The target is a lysophospholipase L1-like esterase from Aestuariispira, possibly a single domain of it.

Target sequence: MAVTHICFLGASTTEGQGDETGLGWPGRLMDLTYPATEGGRPAAYNLGVRGQTTRMQAKRWEAECLERLPDYGKCALVASFGLNDVARVDGGPPRVPMRRTLETVRAVMEKAGSLGEVLWLGPAPVDESVMPIVSEAGYEFLFTHEAIGELNQNYIRLAAELDIPYLDLFTPLLGDAGYLAALKANDGLHPTGDGYQIVAERVAVWDAWRCLTG

Starting minibinder sequence: MSEEDIDKMYKIEKKLREYLREKGYSESEIESASQIAIFLYLYAAGGLSKDKEAFLRIIKFLTDLYSKEHVKIVLEFLKENTDLDFSFEELVI

The predicted pose of the binder on its target:
Amino acid sequence: MAVTHICFLGASTTEGQGDETGLGWPGRLMDLTYPATEGGRPAAYNLGVRGQTTRMQAKRWEAECLERLPDYGKCALVASFGLNDVARVDGGPPRVPMRRTLETVRAVMEKAGSLGEVLWLGPAPVDESVMPIVSEAGYEFLFTHEAIGELNQNYIRLAAELDIPYLDLFTPLLGDAGYLAALKANDGLHPTGDGYQIVAERVAVWDAWRCLTG
Amino acid sequence: MSEEDIDKMYKIEKKLREYLREKGYSESEIESASQIAIFLYLYAAGGLSKDKEAFLRIIKFLTDLYSKEHVKIVLEFLKENTDLDFSFEELVI
Repeated sequence: MAVTHICFLGASTTEGQGDETGLGWPGRLMDLTYPATEGGRPAAYNLGVRGQTTRMQAKRWEAECLERLPDYGKCALVASFGLNDVARVDGGPPRVPMRRTLETVRAVMEKAGSLGEVLWLGPAPVDESVMPIVSEAGYEFLFTHEAIGELNQNYIRLAAELDIPYLDLFTPLLGDAGYLAALKANDGLHPTGDGYQIVAERVAVWDAWRCLTG
Repeated sequence: MSEEDIDKMYKIEKKLREYLREKGYSESEIESASQIAIFLYLYAAGGLSKDKEAFLRIIKFLTDLYSKEHVKIVLEFLKENTDLDFSFEELVI
């Protein structure tokens, strides 16, 4: 049975902040996978909310998905979260300590399988040369590749433990000149649309996505 | 940040959740308070709460994300239930 309904979970990079088209990588991924000349495009819901940690997402994901993922469909959840957890605000600790992040994500991912097939995307890198970034309200947010890399490695281990397909975006995007240029063209955290297209293209050729959508 | 600090933070968080349940707060409110408490505990355990101006900016950050009421409740709880230094009198919320 072909997939019928997909929820995309995450924060600002799932929401598509910085994408001039408003599509983000989820919208671009759907366009790549289901061109307008073909039928059978599933309902797709972008549930990204800017600035949220995994703790904030844990409060809303299930209710939001239950409203969108019917019992009669072949449903999927594509999750990408935790980048905001590792951010340090004004020189302080990470917004969420790693142990709490992993506990939170484990609980979400274990329950998510009851609503549909679960796919997991790792965090993308940032432009460290412009860190910390400063919000409009004046708060400094520091993201480092050391912290993001640690999150990625913990997610790889956890995904293997939970038998959930995981796509490591961090490692290949660190060496992707187009992605790095898209970060520099914006704020160093959120790429322009060119960067979101690169993410979408990597997801489109990922075996787990092709199996879900094929 | 040390594993000891994280272990102490979890113990305080558990105590906070119990306290708020006894006061009749909803599980959603308790979760918000827990998120505030984790951040503030670790911020103060790192000694950063001693810089009053920087600490007030962090309080403003938390009130922008959560409610002023919940930030205030957590600050009072941490002052009463930890040996961490929260030296301020004019917490404007």

Every structure described here, and every gain, loss or tie in binding, comes from computation rather than measurement.

The first step is R57Y, in the binder's third helix, and here the change sharply lowers predicted binding. Arg57 forms a salt bridge with Asp90 in a target loop. Tyrosine lies against the target's Asp90 and Tyr139 and hydrogen bonds to the backbone of Glu140, but it offers no positive charge. The binder's Phe61 also loses its backbone hydrogen bond to the target's Tyr139. The lost charge pair is the likeliest cause, and the starting sequence remains the working design.

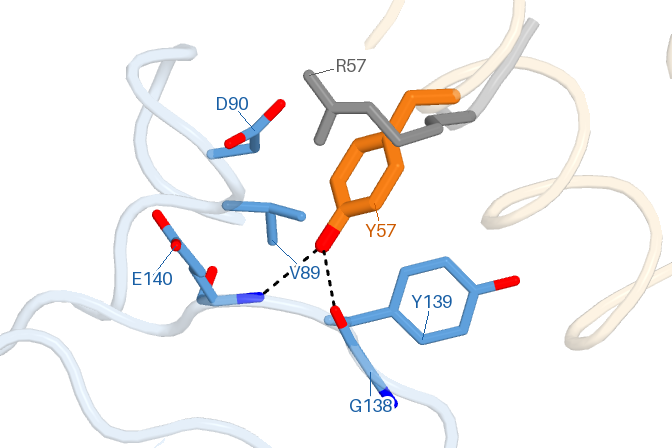
R57Y beside target Asp90, Tyr139 and Glu140, with the old side chain in gray, the new one in orange and target residues in blue. The close-ups each come from a single predicted structure, whose polar contacts are dashed; the description keeps to bonds found in a majority of the models.

Binding after E31D/Q35L/R57V is predicted to be far weaker. In the working design, Glu31 in the second helix pairs with the target's Arg55 and rests against Lys59, while the binder's Gln35 lies along that same arginine. The changes shorten the acid, make the amide hydrophobic and again remove the partner of target Asp90. The variant cannot be placed reliably on the target, so its contacts are unknown. No single change can be blamed, and we keep none.

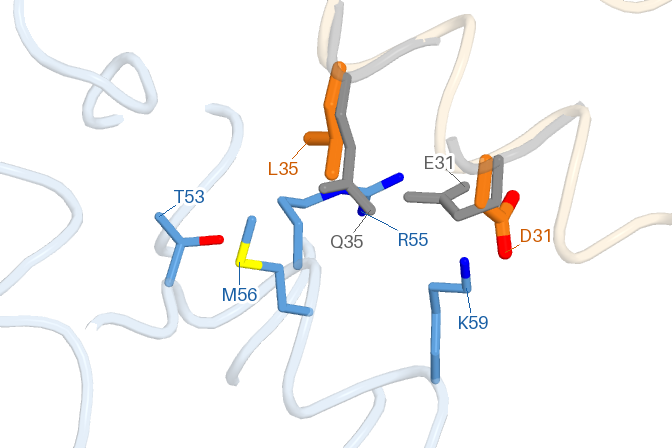
Q35L and E31D near target Arg55, Met56 and Lys59, with the variant overlaid on the earlier design's pose.

The Y10R variant underperforms the working design in predicted binding. Tyr10, in the first helix, lies across the target's Arg99 and Arg100 and hydrogen bonds to the latter's backbone. Arginine finds a salt bridge with target Glu103, but gives up the Arg100 contacts and brings its own positive charge up to Arg99. This basic patch seems to suit an aromatic ring better than another cation, so Tyr10 stays.

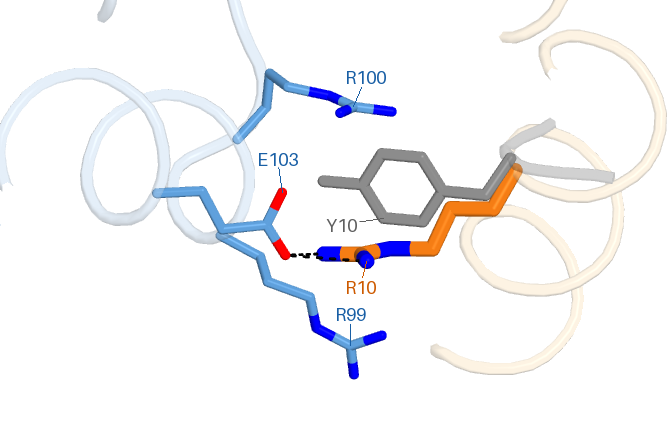
Y10R with target Arg99, Arg100 and Glu103.

S28E has no appreciable effect on modelled binding. Ser28, in the second helix, only grazes the target's Lys59, and glutamate does the same. An acid near a lysine looks attractive, but no salt bridge forms, and we keep the serine.

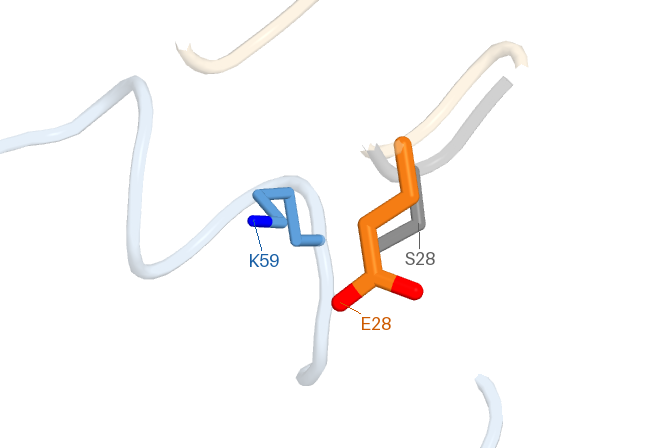
S28E with target Lys59.

For G46M, the computed effect on binding is favorable. Gly46, further along the second helix, makes no lasting contact with the target. Methionine reaches Gly92 and Pro93, on the target loop that the binder's Tyr43 already touches. A flexible, nonpolar side chain suits the exposed backbone and proline ring there, and the added contact probably explains the gain, though methionine also favors a helix more than glycine does. Met46 joins the working design.

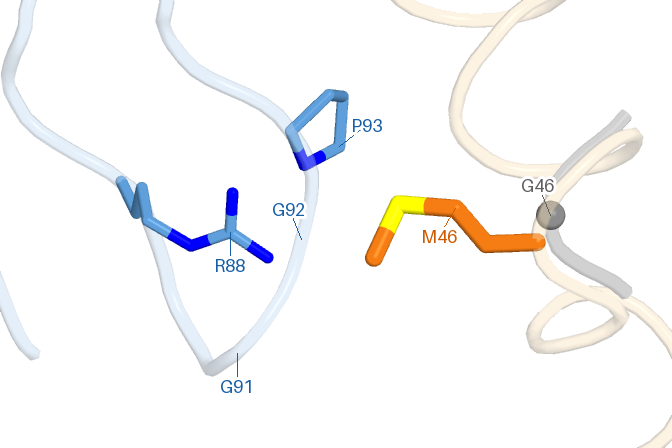
G46M beside the target loop carrying Arg88, Gly91, Gly92 and Pro93.

We estimate that R57K leaves binding essentially unchanged. The binder's Arg57 now both pairs with target Asp90 and hydrogen bonds to the backbone of Gly138. Lysine preserves these interactions and also leans on the target's Tyr139. Set beside the tyrosine result, this suggests that the positive charge matters more than the group carrying it. Arg57 is retained.

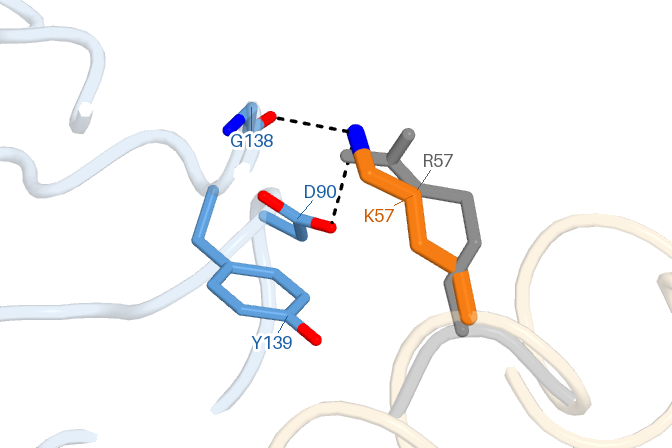
R57K with target Asp90, Gly138 and Tyr139.

Here F61Y keeps predicted binding steady. Phe61, in the third helix, sits among the target's Val89, Tyr139 and Phe141, with a backbone hydrogen bond to Tyr139. Tyrosine reproduces all of this, and its hydroxyl finds no new partner. Some contacts lapse elsewhere, including that of binder Ser32 with target Lys59, without evident cost. We stay with phenylalanine.

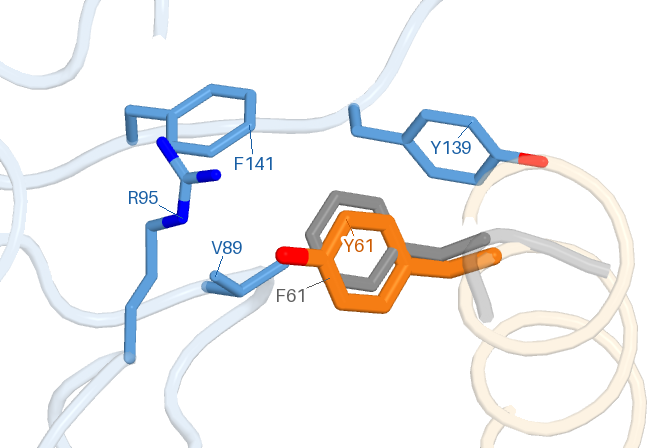
F61Y among target Val89, Arg95, Tyr139 and Phe141.

Binding after S32D/K60R/D64E is predicted to be stronger. In the second helix, Asp32 turns the serine's hydrogen bond with target Lys59 into a salt bridge. In the third, Arg60 is as marginal to the target's Tyr139 as the lysine was, while Glu64 keeps the aspartate's hydrogen bond to that tyrosine and also lies against it. Elsewhere, binder Glu13 gains a salt bridge with target Arg55, and the backbone of binder Ser28 bonds to Lys59. The new charge pairs are a plausible explanation, but this step cannot apportion the credit. All three changes are carried forward.

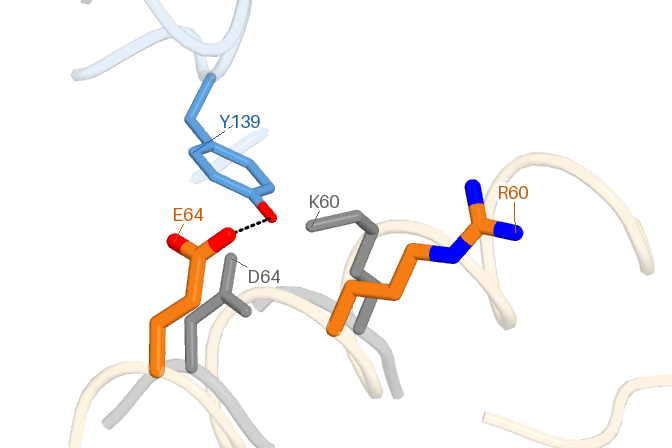
D64E and K60R with target Tyr139.

Tried on this new background, the R57K variant matches the working design in predicted binding. Like the arginine, lysine holds the target's Asp90 and the Gly138 backbone, and it again adds contact with Tyr139. The bridge from binder Glu13 to target Arg55 disappears with no apparent penalty. Either cation seems to serve, and Arg57 stays.

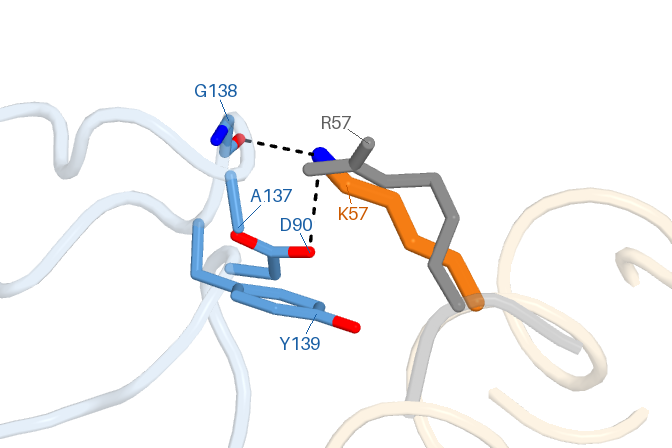
R57K with target Asp90, Ala137, Gly138 and Tyr139.

L48A weakens modelled binding. Leu48, in the loop after the second helix, just brushes the target's Gly91 and Gly92, and alanine loses even that. So light a contact hardly explains the drop. The leucine may help shape the binder's own loop, but that is conjecture. We keep it.

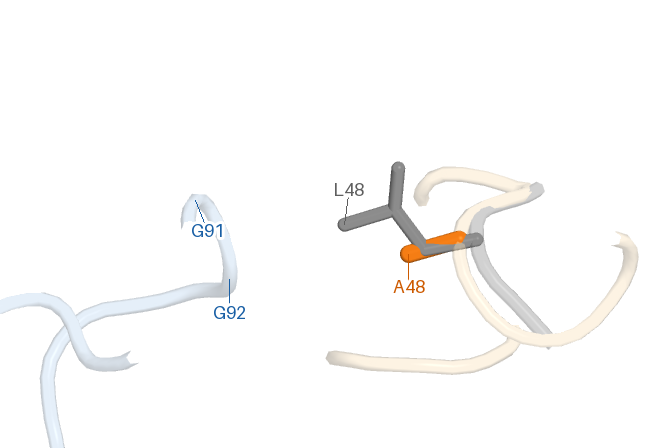
L48A near target Gly91 and Gly92.

For E64D, the computed effect on binding is neutral. Returning to aspartate preserves the hydrogen bond to the target's Tyr139 and gives up the extra packing, while binder Phe61 picks up contact with target Arg95. The length of this acid appears unimportant, so the earlier triple change probably owed its gain to position 32 or 60, with the contacts pointing toward 32. Glu64 remains.

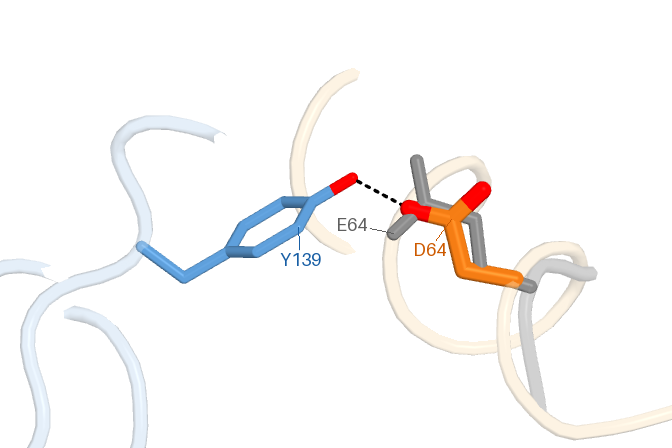
E64D with target Tyr139.

We estimate that Y10Q/Q35Y/Y66I diminishes binding. Tyr35 keeps the glutamine's contact with target Arg55, extends to Val96 and Arg100, and hydrogen bonds to Thr104. Gln10, however, abandons the tyrosine's hold on the target's Arg100 and scarcely reaches Arg99, and binder Asp7 loses its salt bridge to Arg99 as well. In the loop after the third helix, Ile66 loses the tyrosine's contact with target Met56 and only skims Arg55. Losing those rings may outweigh what Tyr35 adds, but the effects cannot be separated, and the set is dropped.

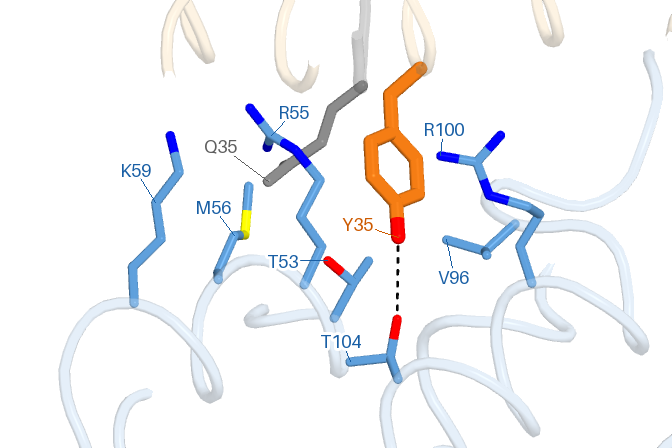
Q35Y with target Arg55, Val96, Arg100, Thr104 and nearby residues.

Here E13F/S34A/L48T lowers predicted binding severely. In the working design, Glu13 in the first helix bridges the target's Arg55 and Arg100, Ser34 in the second hydrogen bonds to Arg55, and Leu48 sits at the edge of Gly91 and Gly92. No trustworthy complex emerges for the variant, so the new contacts cannot be read. Stripping polar partners from the arginines could be costly, but so could replacing Leu48, as alanine showed. None of these changes is kept.

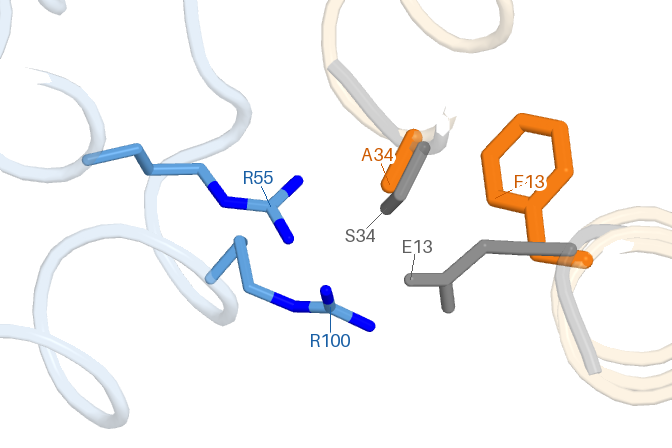
E13F and S34A near target Arg55 and Arg100, with the variant overlaid on the earlier design's pose.

Binding after I38E is predicted to be stronger. Ile38, in the second helix, rests on the target's Pro97, whereas glutamate forms salt bridges with both Arg55 and Arg100. The binder's Ile6 and Met9 now touch Pro97, so the proline stays covered. Binder Glu13 releases Arg55, and binder Arg17 no longer crowds the similarly charged Arg100. An acid between these arginines apparently does more than a hydrophobic side chain can, and Glu38 enters the working design.

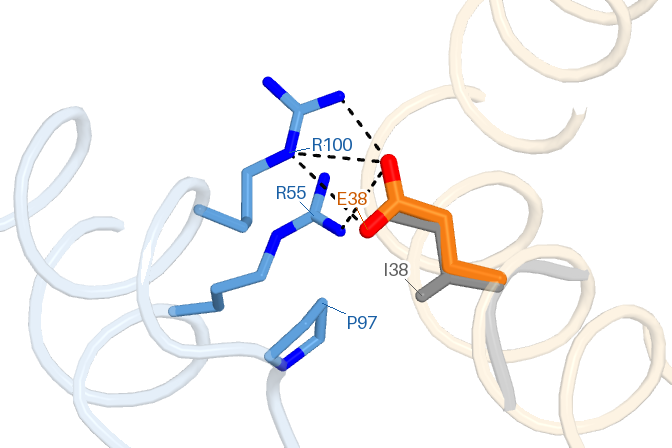
I38E with target Arg55, Pro97 and Arg100.

The F61M variant runs level with the working design in predicted binding. Methionine keeps the phenylalanine's contacts with target Val89 and Tyr139, including the backbone hydrogen bond, but no longer reaches Phe141. A sizeable, largely nonpolar side chain seems sufficient here, with or without a ring. Phe61 is retained.

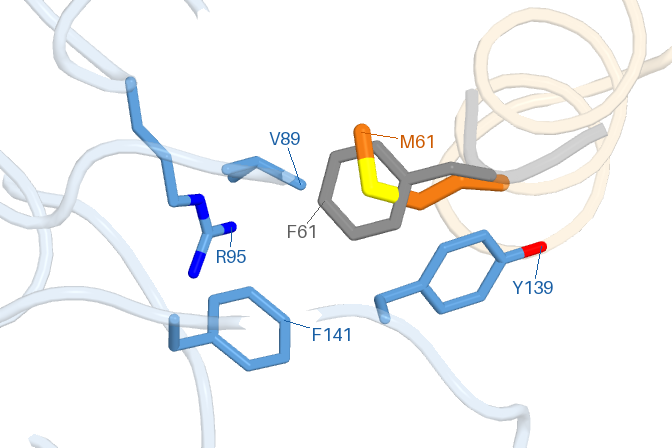
F61M among target Val89, Arg95, Tyr139 and Phe141.

Y10F makes no real difference to modelled binding. By now the binder's Tyr10 also touches and hydrogen bonds to target Glu103. Phenylalanine loses that interaction and the hydrogen bond to the Arg100 backbone, yet still lies across the target's Arg99 and Arg100. Since arginine fared worse at this position, the ring looks like the useful part and the hydroxyl dispensable. Tyr10 stays.

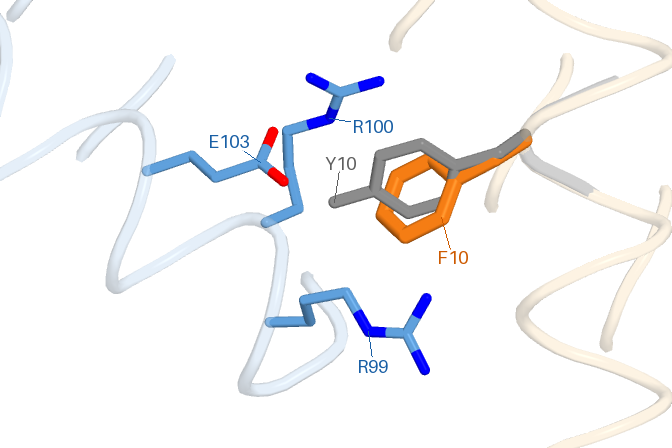
Y10F with target Arg99, Arg100 and Glu103.

The best design overall carries S32D/I38E/G46M/K60R/D64E. It is predicted to bind far better than the starting design, and its interface is modelled with confidence.

Final sequence: MSEEDIDKMYKIEKKLREYLREKGYSESEIEDASQIAEFLYLYAAMGLSKDKEAFLRIIRFLTELYSKEHVKIVLEFLKENTDLDFSFEELVI

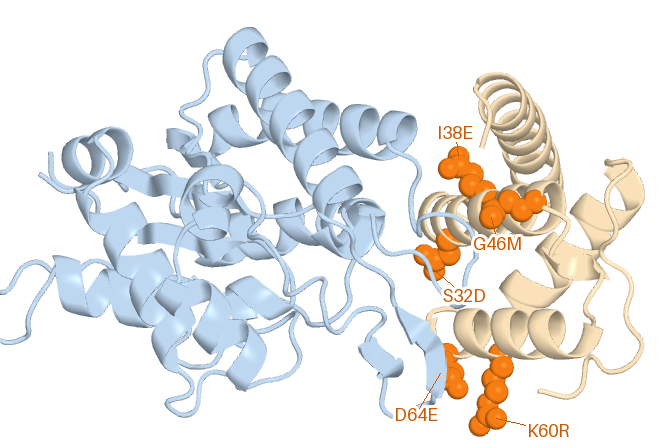
The whole final complex, with the target in pale blue, the binder in pale orange and the side chains that differ from the start as orange spheres.

Against this target, the predictions favor acids that reach its basic helical residues. The clearest case is binder Glu38, between target Arg55 and Arg100. Binder Asp32 pairs with Lys59, Glu31 with Arg55, Glu13 with Arg100, and Glu3 and Asp7 with Arg99, although these were not tested singly. Proximity alone seems insufficient, since an acid at binder position 28 adds nothing. Across the target's Arg99 and Arg100, binder position 10 does well with an aromatic ring, either tyrosine or phenylalanine.

Along the target's loops, the predictions favor a cation at binder position 57, arginine or lysine, to meet Asp90. They also favor nonpolar cover for target Gly92 and Pro93, where binder Met46 extends the surface formed by Phe39, Leu42 and Tyr43. Binder position 61 accepts phenylalanine, tyrosine or methionine against target Val89 and Tyr139, and position 64 accepts either acid. The changes to avoid, on these predictions, are losing the charge at 57, putting a cation at 10, trimming Leu48, and replacing several partners of the target's arginines at once.